Antibody replacements at a surface of ribonuclease Z

A lysine on a loop of Flavobacterium ribonuclease Z lies where the heavy chain (HC) and light chain (LC) of an antibody Fv meet. Next to it is a glutamate, and around it are charged helices and patches of hydrophobic surface. All structures and effects described here come from computer prediction, and none has been confirmed by experiment.

Target sequence, possibly one domain of the enzyme: MKVEAHGHTNILKDTQGDLTAFIMKVSHEHKSFSDKNLVVDLSAHQSLTKKHLIEFTPLCRMHSKGKKSFVIVCENVNFTEMPKELVVVPTRQEALDLIEMDEIERDLGF

Starting antibody: VH: EVKLEESGGGLVQPGGSMKLSCVASGFTLLYSSMNWVRQSPEKGLEWVAEIRPHGLGWVTYYAESVKGRFTISSDKSKRSVYLQMNNLRAEDTGIYFCSLYYYWELYWGQGTLVTVSS VL: QAVVTQESALTTSPGETVTLTCRSSTGDADDYYVYNWVQEKPDHLFTGLIGGMGERVPGVPARFSGSLIGDKAALTITGAQTDDEAIYFCALVPVTGIVFGGGTKLTVL

A model of the two together, with the target as the first chain:
């Protein structure tokens, strides 16, 4: 797993290709990430499905206790079929843009 | 603090149209889903329509009983969500609530009464 | 679409512990979902009580708690008060929409 710091956001990238092991590792180390927004970069994975992405739901729930963003980067999935709690976007830039907008909304008191 | 306030209900004849409004504040959009839910004695609580963010745009969903007749929409600048109801039927009579699903929690407005009667 | 089932009515007394239950026809088998609990008081005053992670919504008294017992969601009121007499709805929140139970009328005598 690679961790890249980007302001108030950590970008986590799977380096091993085992999605279940990746989820378990992030969950085990979550205290290290709980005070920042998270981007989970799955762009190196091909052929991911709705069933694969739904496995992130417990991690997303755990992270949401701190009211921080949790955004998944994954291409070639039907985003309208994802659970409401899973924010899935096709690129890192879109993930970072959504997180920035959410932080601005919070700072303006929306 | 989440605040939700519905308006626009009233009496309408079958086949008529009505537009409901919900002014909503105290939340951010990323993990929000705004819903219209109605209550009647015959059917209890019934979900009607949903609008939520998707990328930089919106996605909408409808109950089968209202699909093609009702349209949910949002105006971010006015912090408002709307329900345009066309071709109204007696079975659409009920109290309509805007309900926010935000970070896995449900929040409710006070409701607005819609009566469809000749 | 899923059907959410609740007890139609329960009676308790002040100071007692009462548990309301909720289950869906689909459960966890085929879909992602979470349970929420909602209180209705006269006249049509709806208040969220328990969120999808089992947490109390801000401002909800500590006597209300949510849990999972087997394949059911449960709302427990520890030390019921006369003011807790209300209708309690379970809500399942799937990918699209919200599915409500029929509600449980709680009487506190």
């Amino acid at each position: 797993m690679k961790v890249e710091a980007h302001g108030h956001t950590n970008i986590l990238k799977d380096t091993q290709g085992d999605l279940t092991a990746f989820i378990m590792k992030v969950s085990h180390e979550h205290k290290s990430f709980s005070d920042k927004n998270l981007v989970v970069d799955l762009s190196a994975h091909q052929s991911l499905t709705k069933k694969h992405l739904i496995e992130f739901t417990p991690l997303c729930r755990m992270h949401s206790k701190g009211k921080k963003s949790f955004v998944i980067v994954c291409e070639n999935v039907n985003f309208t079929e994802m659970p409401k709690e899973l924010v899935v976007v096709p690129t890192r830039q879109e993930a970072l843009d959504l997180i920035e907008m959410d932080e601005i909304e919070r700072d303006l008191g929306f | 603090e989440v605040k939700l306030e519905e308006s626009g209900g009233g009496l309408v004849q079958p086949g008529g149209s009505m537009k409901l409004s919900c002014v909503a504040s105290g939340f951010t959009l990323l993990y929000s889903s705004m819903n219209w839910v109605r209550q009647s004695p015959e059917k209890g609580l019934e979900w009607v329509a949903e609008i939520r963010p998707h990328g930089l745009g919106w996605v909408t969903y409808y109950a089968e009983s209202v699909k093609g007749r009702f349209t949910i929409s949002s105006d971010k600048s006015k912090r408002s969500v709307y329900l345009q109801m066309n071709n109204l039927r007696a079975e659409d009579t009920g109290i309509y609530f805007c309900s926010l699903y935000y970070y896995w929690e449900l929040y409710w407005g006070q409701g607005t009464l819609v009566t469809v009667s000749s | 679409q899923a059907v959410v089932t609740q007890e139609s009515a329960l009676t308790t007394s002040p100071g007692e512990t009462v548990t309301l239950t909720c289950r869906s026809s689909t459960g966890d088998a085929d879909d992602y979902y979470v349970y929420n609990w909602v209180q209705e008081k006269p006249d049509h005053l709806f208040t969220g009580l328990i969120g999808g992670m089992g947490e109390r919504v801000p401002g909800v008294p500590a006597r209300f708690s949510g849990s999972l017992i087997g394949d059911k969601a449960a709302l427990t009121i520890t030390g019921a008060q006369t003011d807790d007499e209300a209708i309690y709805f379970c809500a399942l929140v799937p990918v699209t929409g919200i599915v409500f139970g029929g509600g449980t009328k709680l009487t506190v005598l």

Numbering runs sequentially along each chain and follows no antibody scheme. Each variant is made from, and compared with, the template, meaning the best design up to that point.

1. LC Thr96, in CDR-L3, only grazes target Lys84. What does LC Thr96Pro do? Predicted affinity falls sharply. The proline keeps no steady contact, and neighboring LC Val95 shifts from target Met82 to Pro83. Because this loop binds Lys84 through backbone hydrogen bonds, proline may impose an unsuitable shape on it. The template keeps threonine.

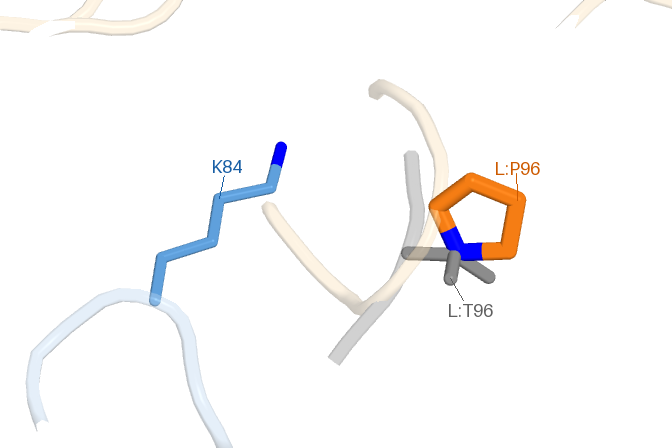
LC Thr96Pro near target Lys84, with the old side chain gray, the new one orange and target residues blue, as in all the close-ups. Dashes in these pictures mark polar contacts in a single prediction; a bond that most other predictions lack is treated as absent in the text.

2. HC Trp104, in CDR-H3, lies against target Cys60, Arg61, Ser64 and Glu85, and hydrogen-bonds to Glu85. How does HC Trp104Ser fare? It is predicted to be neutral and is not adopted. Serine gives up the packing but still bonds to Glu85, which suggests that the polar contact matters more here than the large ring.

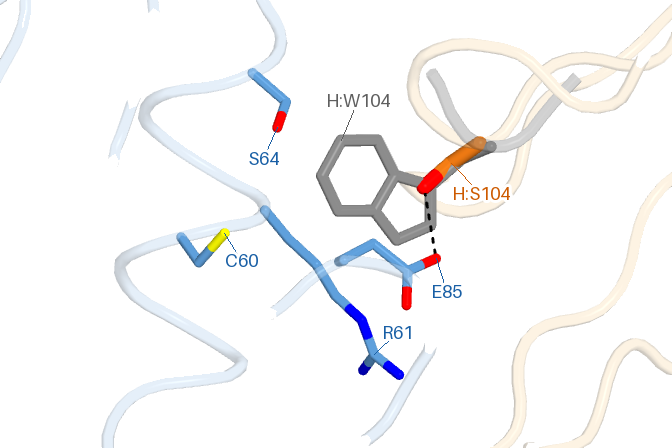
HC Trp104Ser with target Cys60, Arg61, Ser64 and Glu85.

3. HC Glu50, in CDR-H2, forms a salt bridge with target Lys84, while HC Tyr101, in CDR-H3, rests on that lysine and hydrogen-bonds to target Glu85. What follows from HC Glu50Lys + HC Tyr101Phe? Predicted binding is far weaker, and the pair is dropped. The complex can no longer be modelled reliably. A positive charge replaces Lys84's acidic partner, and the hydroxyl that bonded to Glu85 disappears, so either replacement or both could be responsible.

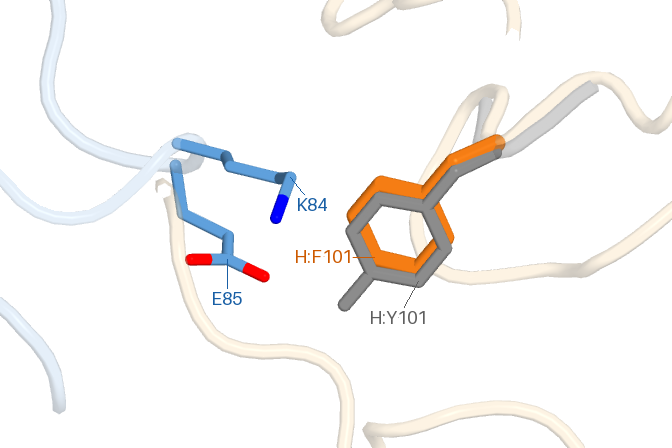
HC Tyr101Phe, overlaid on the template's pose, with target Lys84 and Glu85.

4. HC His54, in CDR-H2, sits against target Phe79. What is the effect of HC His54Gln? Predicted affinity is higher, and this variant becomes the template. Glutamine packs against the same phenylalanine, so the contacts do not explain the gain. Its flexible, neutral side chain may simply fit there more easily than a rigid ring.

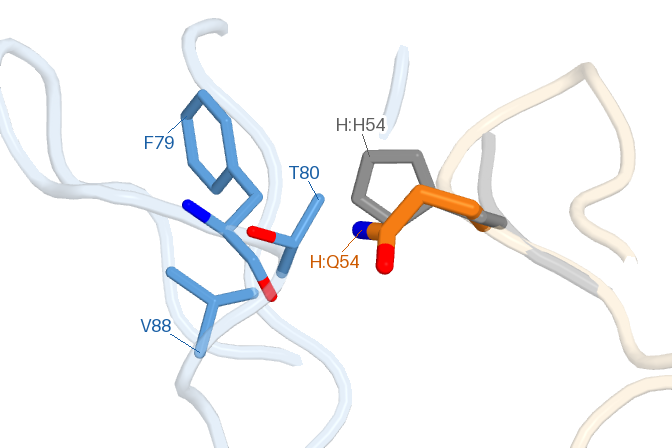
HC His54Gln beside target Phe79, Thr80 and Val88.

5. In this template, LC Pro94 of CDR-L3 makes only marginal contact with target Lys84. Where does LC Pro94Leu lead? Predicted affinity rises, and leucine is carried forward. Its backbone hydrogen-bonds to Lys84, although HC Tyr103 loses a hydrogen bond to target Arg106 and HC Trp104 leaves target Ser64. Removing the proline ring plausibly lets the loop present its backbone to the lysine more favorably.

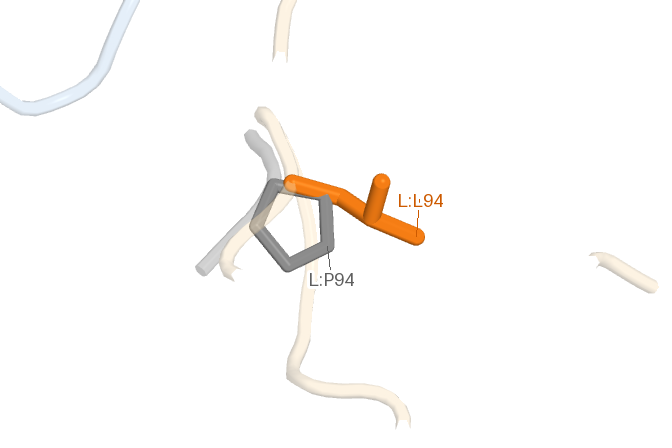
LC Pro94Leu, with no target residue near enough to be drawn.

6. LC Glu55, in CDR-L2, hardly reaches target Arg61, and LC Thr96 still just brushes target Lys84. How does LC Glu55Asp + LC Thr96Lys compare? The pair is predicted to be beneficial, and both replacements enter the template. Asp55 forms salt bridges with target Arg61 and Lys65, whereas Lys96 only skims target Thr80. HC Arg52 also ends up near the like charge of Lys84. The shorter acid seems well placed against this basic helix, but neither replacement is tested alone, so the gain belongs to the pair.

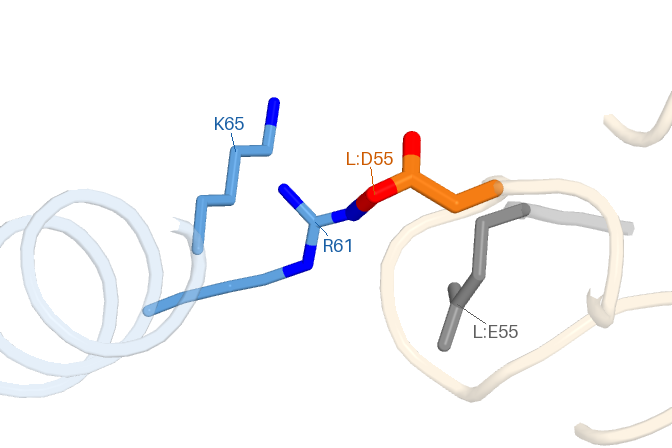
LC Glu55Asp with target Arg61 and Lys65.

7. HC Gln54 rests on target Phe79. With the LC now altered, what happens with the reversion HC Gln54His? Predicted affinity is lower, so glutamine stays. Histidine touches Phe79 as well. Elsewhere, HC Lys76 replaces HC Arg79 as the salt-bridge partner of target Glu105, and HC Arg52 moves away from Lys84. These shifts offer no clear cause, but the preference for glutamine holds in both backgrounds.

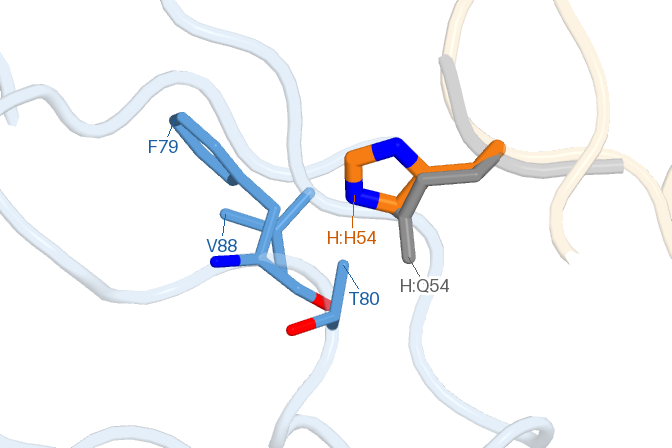
HC Gln54His beside target Phe79, Thr80 and Val88.

8. HC Tyr101 packs against target Lys84 and Glu85 and hydrogen-bonds to the latter. What does an acid do here, in HC Tyr101Glu? Predicted affinity drops steeply, and tyrosine is retained. The glutamate touches Lys84 and forms a salt bridge with it, and HC Tyr103 and Trp104 pick up contacts, but position 101 no longer engages Glu85. Tyrosine probably suits this spot because it serves both oppositely charged residues, whereas a charged side chain attracts one and repels the other.

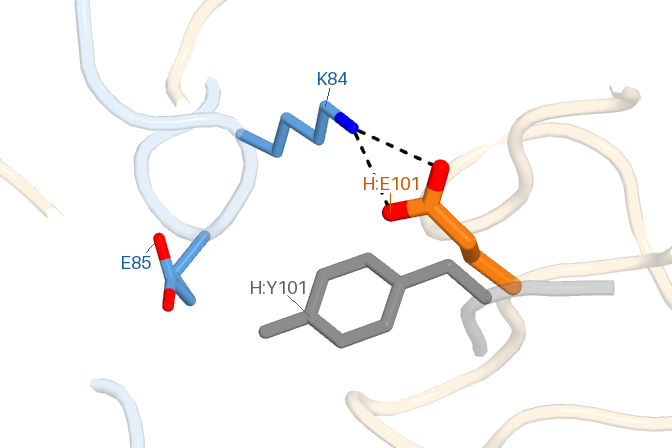
HC Tyr101Glu with target Lys84 and Glu85.

9. HC Leu30, in CDR-H1, nestles against target Val87, Leu98 and Asp102, and LC Val95 lies on target Glu81 and Met82. What comes of HC Leu30Tyr + LC Val95Asp? Predicted binding is much weaker, and neither is kept. Tyr30 touches only Leu98, and HC Thr28 loses its hydrogen bond to Asp102. Asp95 trades valine's packing for a salt bridge with target Lys50. Lost packing at either position could account for the result.

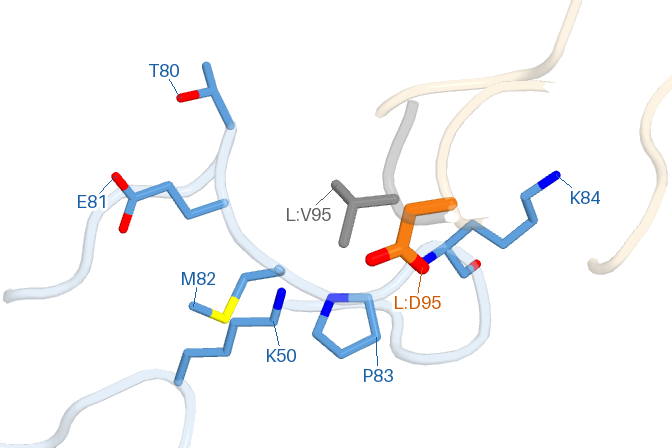
LC Val95Asp among target Lys50, Thr80, Glu81, Met82, Pro83 and Lys84.

10. HC Arg52, in CDR-H2, lies against target Lys84, bringing their positive charges close together. How does HC Arg52Trp turn out? It is predicted to be strongly deleterious, so arginine remains. Tryptophan still packs on Lys84, but LC Val93 loses contact with it, while new hydrogen bonds link HC Tyr61 to the backbone of target Thr80 and the backbone of LC Val95 to Lys84. The bulky ring may disturb the fit around the lysine, at a cost greater than any relief from repulsion.

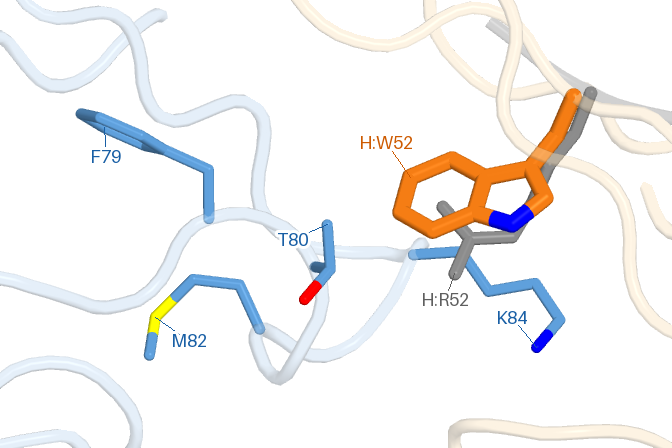
HC Arg52Trp with target Phe79, Thr80, Met82 and Lys84.

11. HC Gly26, in CDR-H1, has only glancing contact with target Phe110, and HC Leu30 sits on target Val87, Leu98 and Asp102. What is the result of HC Gly26Phe + HC Leu30Lys? Predicted affinity is far lower, and the template stands. Phe26 makes hardly more contact than glycine. Lys30 keeps Leu98 and Asp102, adding a salt bridge to the latter, but leaves Val87. Although HC Tyr31 and Arg52 gain contacts, HC Thr28 loses its hold on Asp102 and target Arg106, and HC Leu29 loses its backbone bond to target Glu105. The loop appears to shift, which could reflect the loss of either the flexible glycine or the hydrophobic leucine.

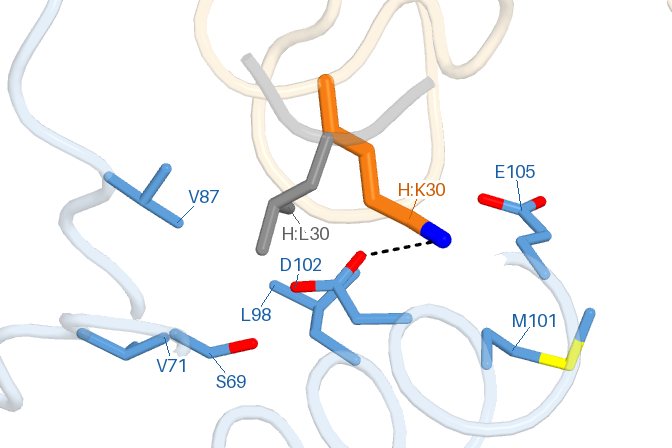
HC Leu30Lys among target Ser69, Val71, Val87, Leu98, Met101, Asp102 and Glu105.

12. HC Tyr101 spans target Lys84 and Glu85, while LC Tyr32, in CDR-L1, covers target Ile54, Thr57, Pro83 and Glu85. What does HC Tyr101Asp + LC Tyr32Phe bring? Predicted affinity falls a long way, and both tyrosines stay. Asp101 forms a salt bridge with Lys84 and Phe32 keeps most of its packing, but both lose Glu85. HC Trp104 and LC Asp55 also let go of target Arg61, despite added contacts from HC Tyr103 and LC Met53. The resemblance to variant 8 casts suspicion on the acid, though the two effects cannot be separated.

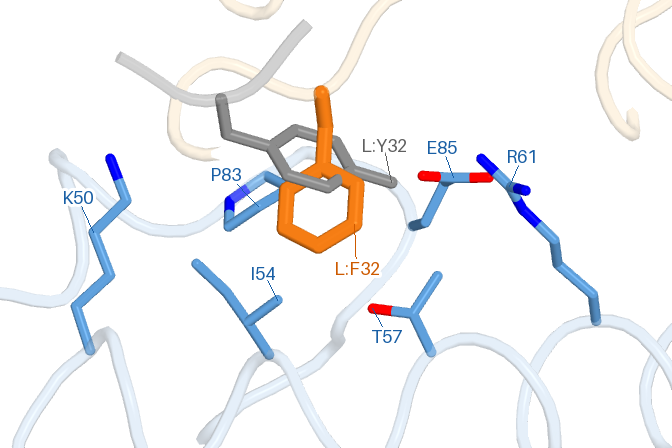
LC Tyr32Phe with target Lys50, Ile54, Thr57, Arg61, Pro83 and Glu85.

13. HC Tyr101 again starts out against target Lys84 and hydrogen-bonded to Glu85. What about a positive charge, HC Tyr101Arg? Predicted binding is greatly weakened, and the variant is set aside. No dependable binding pose emerges, so there are no new contacts to read. Arginine could pair with Glu85 but would sit beside Lys84, and the result fits the idea that this position favors a neutral hydrogen-bonding ring over either charge.

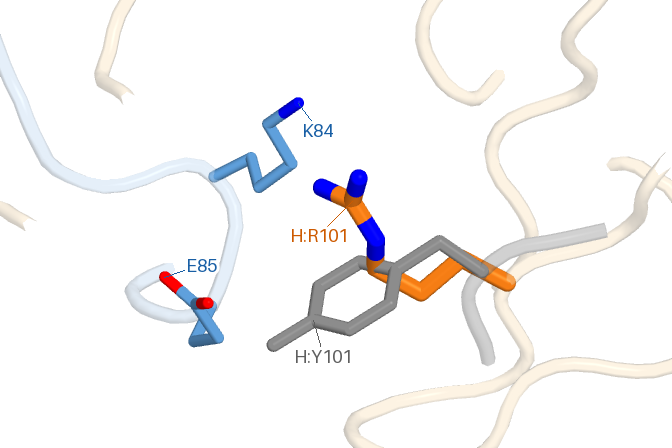
HC Tyr101Arg, overlaid on the template's pose, with target Lys84 and Glu85.

14. HC Leu30 contacts target Val87, Leu98 and Asp102, and its neighbor HC Tyr31 touches Val87 and hydrogen-bonds to the backbone of target Phe70. How does HC Leu30Asn + HC Tyr31Glu perform? The pair is predicted to be highly deleterious and is discarded. The antibody's placement becomes too uncertain to assign contacts. Polar side chains probably cover Val87 and Leu98 poorly, and the new acid may be repelled by Asp102, but each replacement's share is unknown.

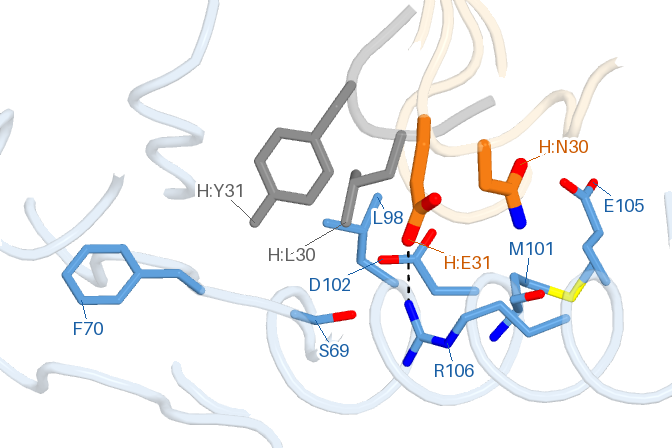
HC Leu30Asn + HC Tyr31Glu with target Ser69, Phe70, Leu98, Met101, Asp102, Glu105 and Arg106.

15. HC Tyr31 has its hydrogen bond to the target Phe70 backbone and its contact with Val87. What does HC Tyr31Pro do? Predicted affinity is essentially unchanged, and the template keeps tyrosine. Proline gives up the hydrogen bond but packs on target Glu85 and Val87. Other contacts reshuffle: HC Leu30 leaves Val87, for example, and HC Trp104 gains a hydrogen bond to Glu85. The bond to Phe70 seems dispensable, at least when other contacts can compensate.

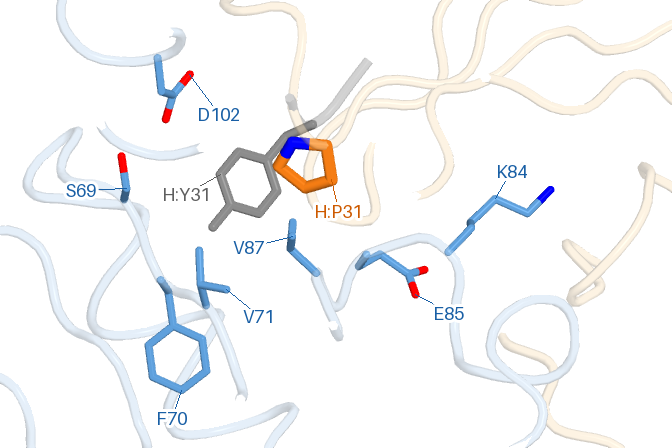
HC Tyr31Pro among target Ser69, Phe70, Val71, Lys84, Glu85, Val87 and Asp102.

16. HC Tyr103, in CDR-H3, leans on target Ser64. What is the outcome of HC Tyr103Glu? The replacement is predicted to be neutral and is not taken up. Glutamate forms a salt bridge with target Lys67 and a backbone hydrogen bond to target Arg61. Meanwhile, HC Arg79 loses its salt bridge with target Glu105, and LC Tyr32 leaves target Thr57. The gains and losses may roughly cancel.

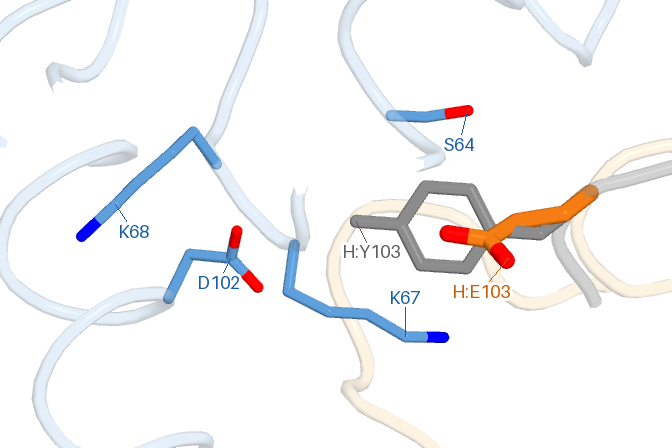
HC Tyr103Glu with target Ser64, Lys67, Lys68 and Asp102.

The best design overall is variant 6, which carries HC His54Gln + LC Pro94Leu + LC Glu55Asp + LC Thr96Lys. Its predicted affinity is far higher than that of the starting antibody, and its interface is modelled with confidence.

Final antibody: VH: EVKLEESGGGLVQPGGSMKLSCVASGFTLLYSSMNWVRQSPEKGLEWVAEIRPQGLGWVTYYAESVKGRFTISSDKSKRSVYLQMNNLRAEDTGIYFCSLYYYWELYWGQGTLVTVSS VL: QAVVTQESALTTSPGETVTLTCRSSTGDADDYYVYNWVQEKPDHLFTGLIGGMGDRVPGVPARFSGSLIGDKAALTITGAQTDDEAIYFCALVLVKGIVFGGGTKLTVL

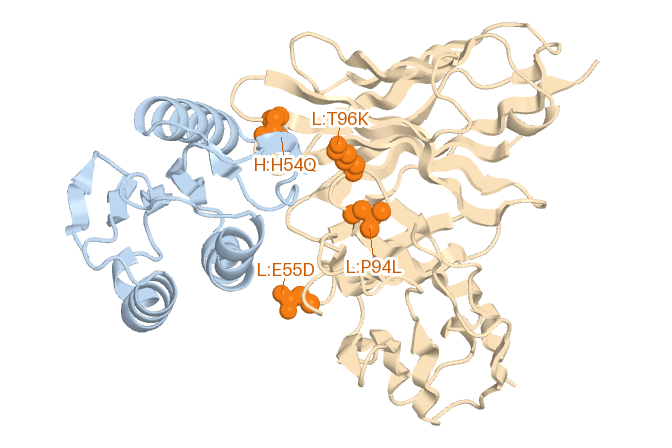
The whole final complex, with the target pale blue, the antibody pale orange and the side chains that differ from the start as orange spheres.

The predictions favor a binder built around target Lys84 and Glu85. That means tyrosine at HC 101 to engage both, an acid at HC 50 to pair with the lysine, and arginine rather than tryptophan at HC 52. CDR-L3 does best with its backbone free to bond to Lys84, with leucine at LC 94 and no proline at LC 94 or 96. Glutamine is preferred to histidine at HC 54, against target Phe79.

Evidence from paired replacements is less direct. It favors aspartate at LC 55, facing target Arg61 and Lys65, together with lysine at LC 96. It also supports keeping aliphatic side chains at HC 30, on target Val87 and Leu98, and at LC 95, on target Glu81 and Met82. HC 31, 103 and 104 each tolerate a very different residue without predicted gain. The main things to avoid are a charge of either sign at HC 101, a bulky ring at HC 52, and giving up close packing for the sake of a new salt bridge.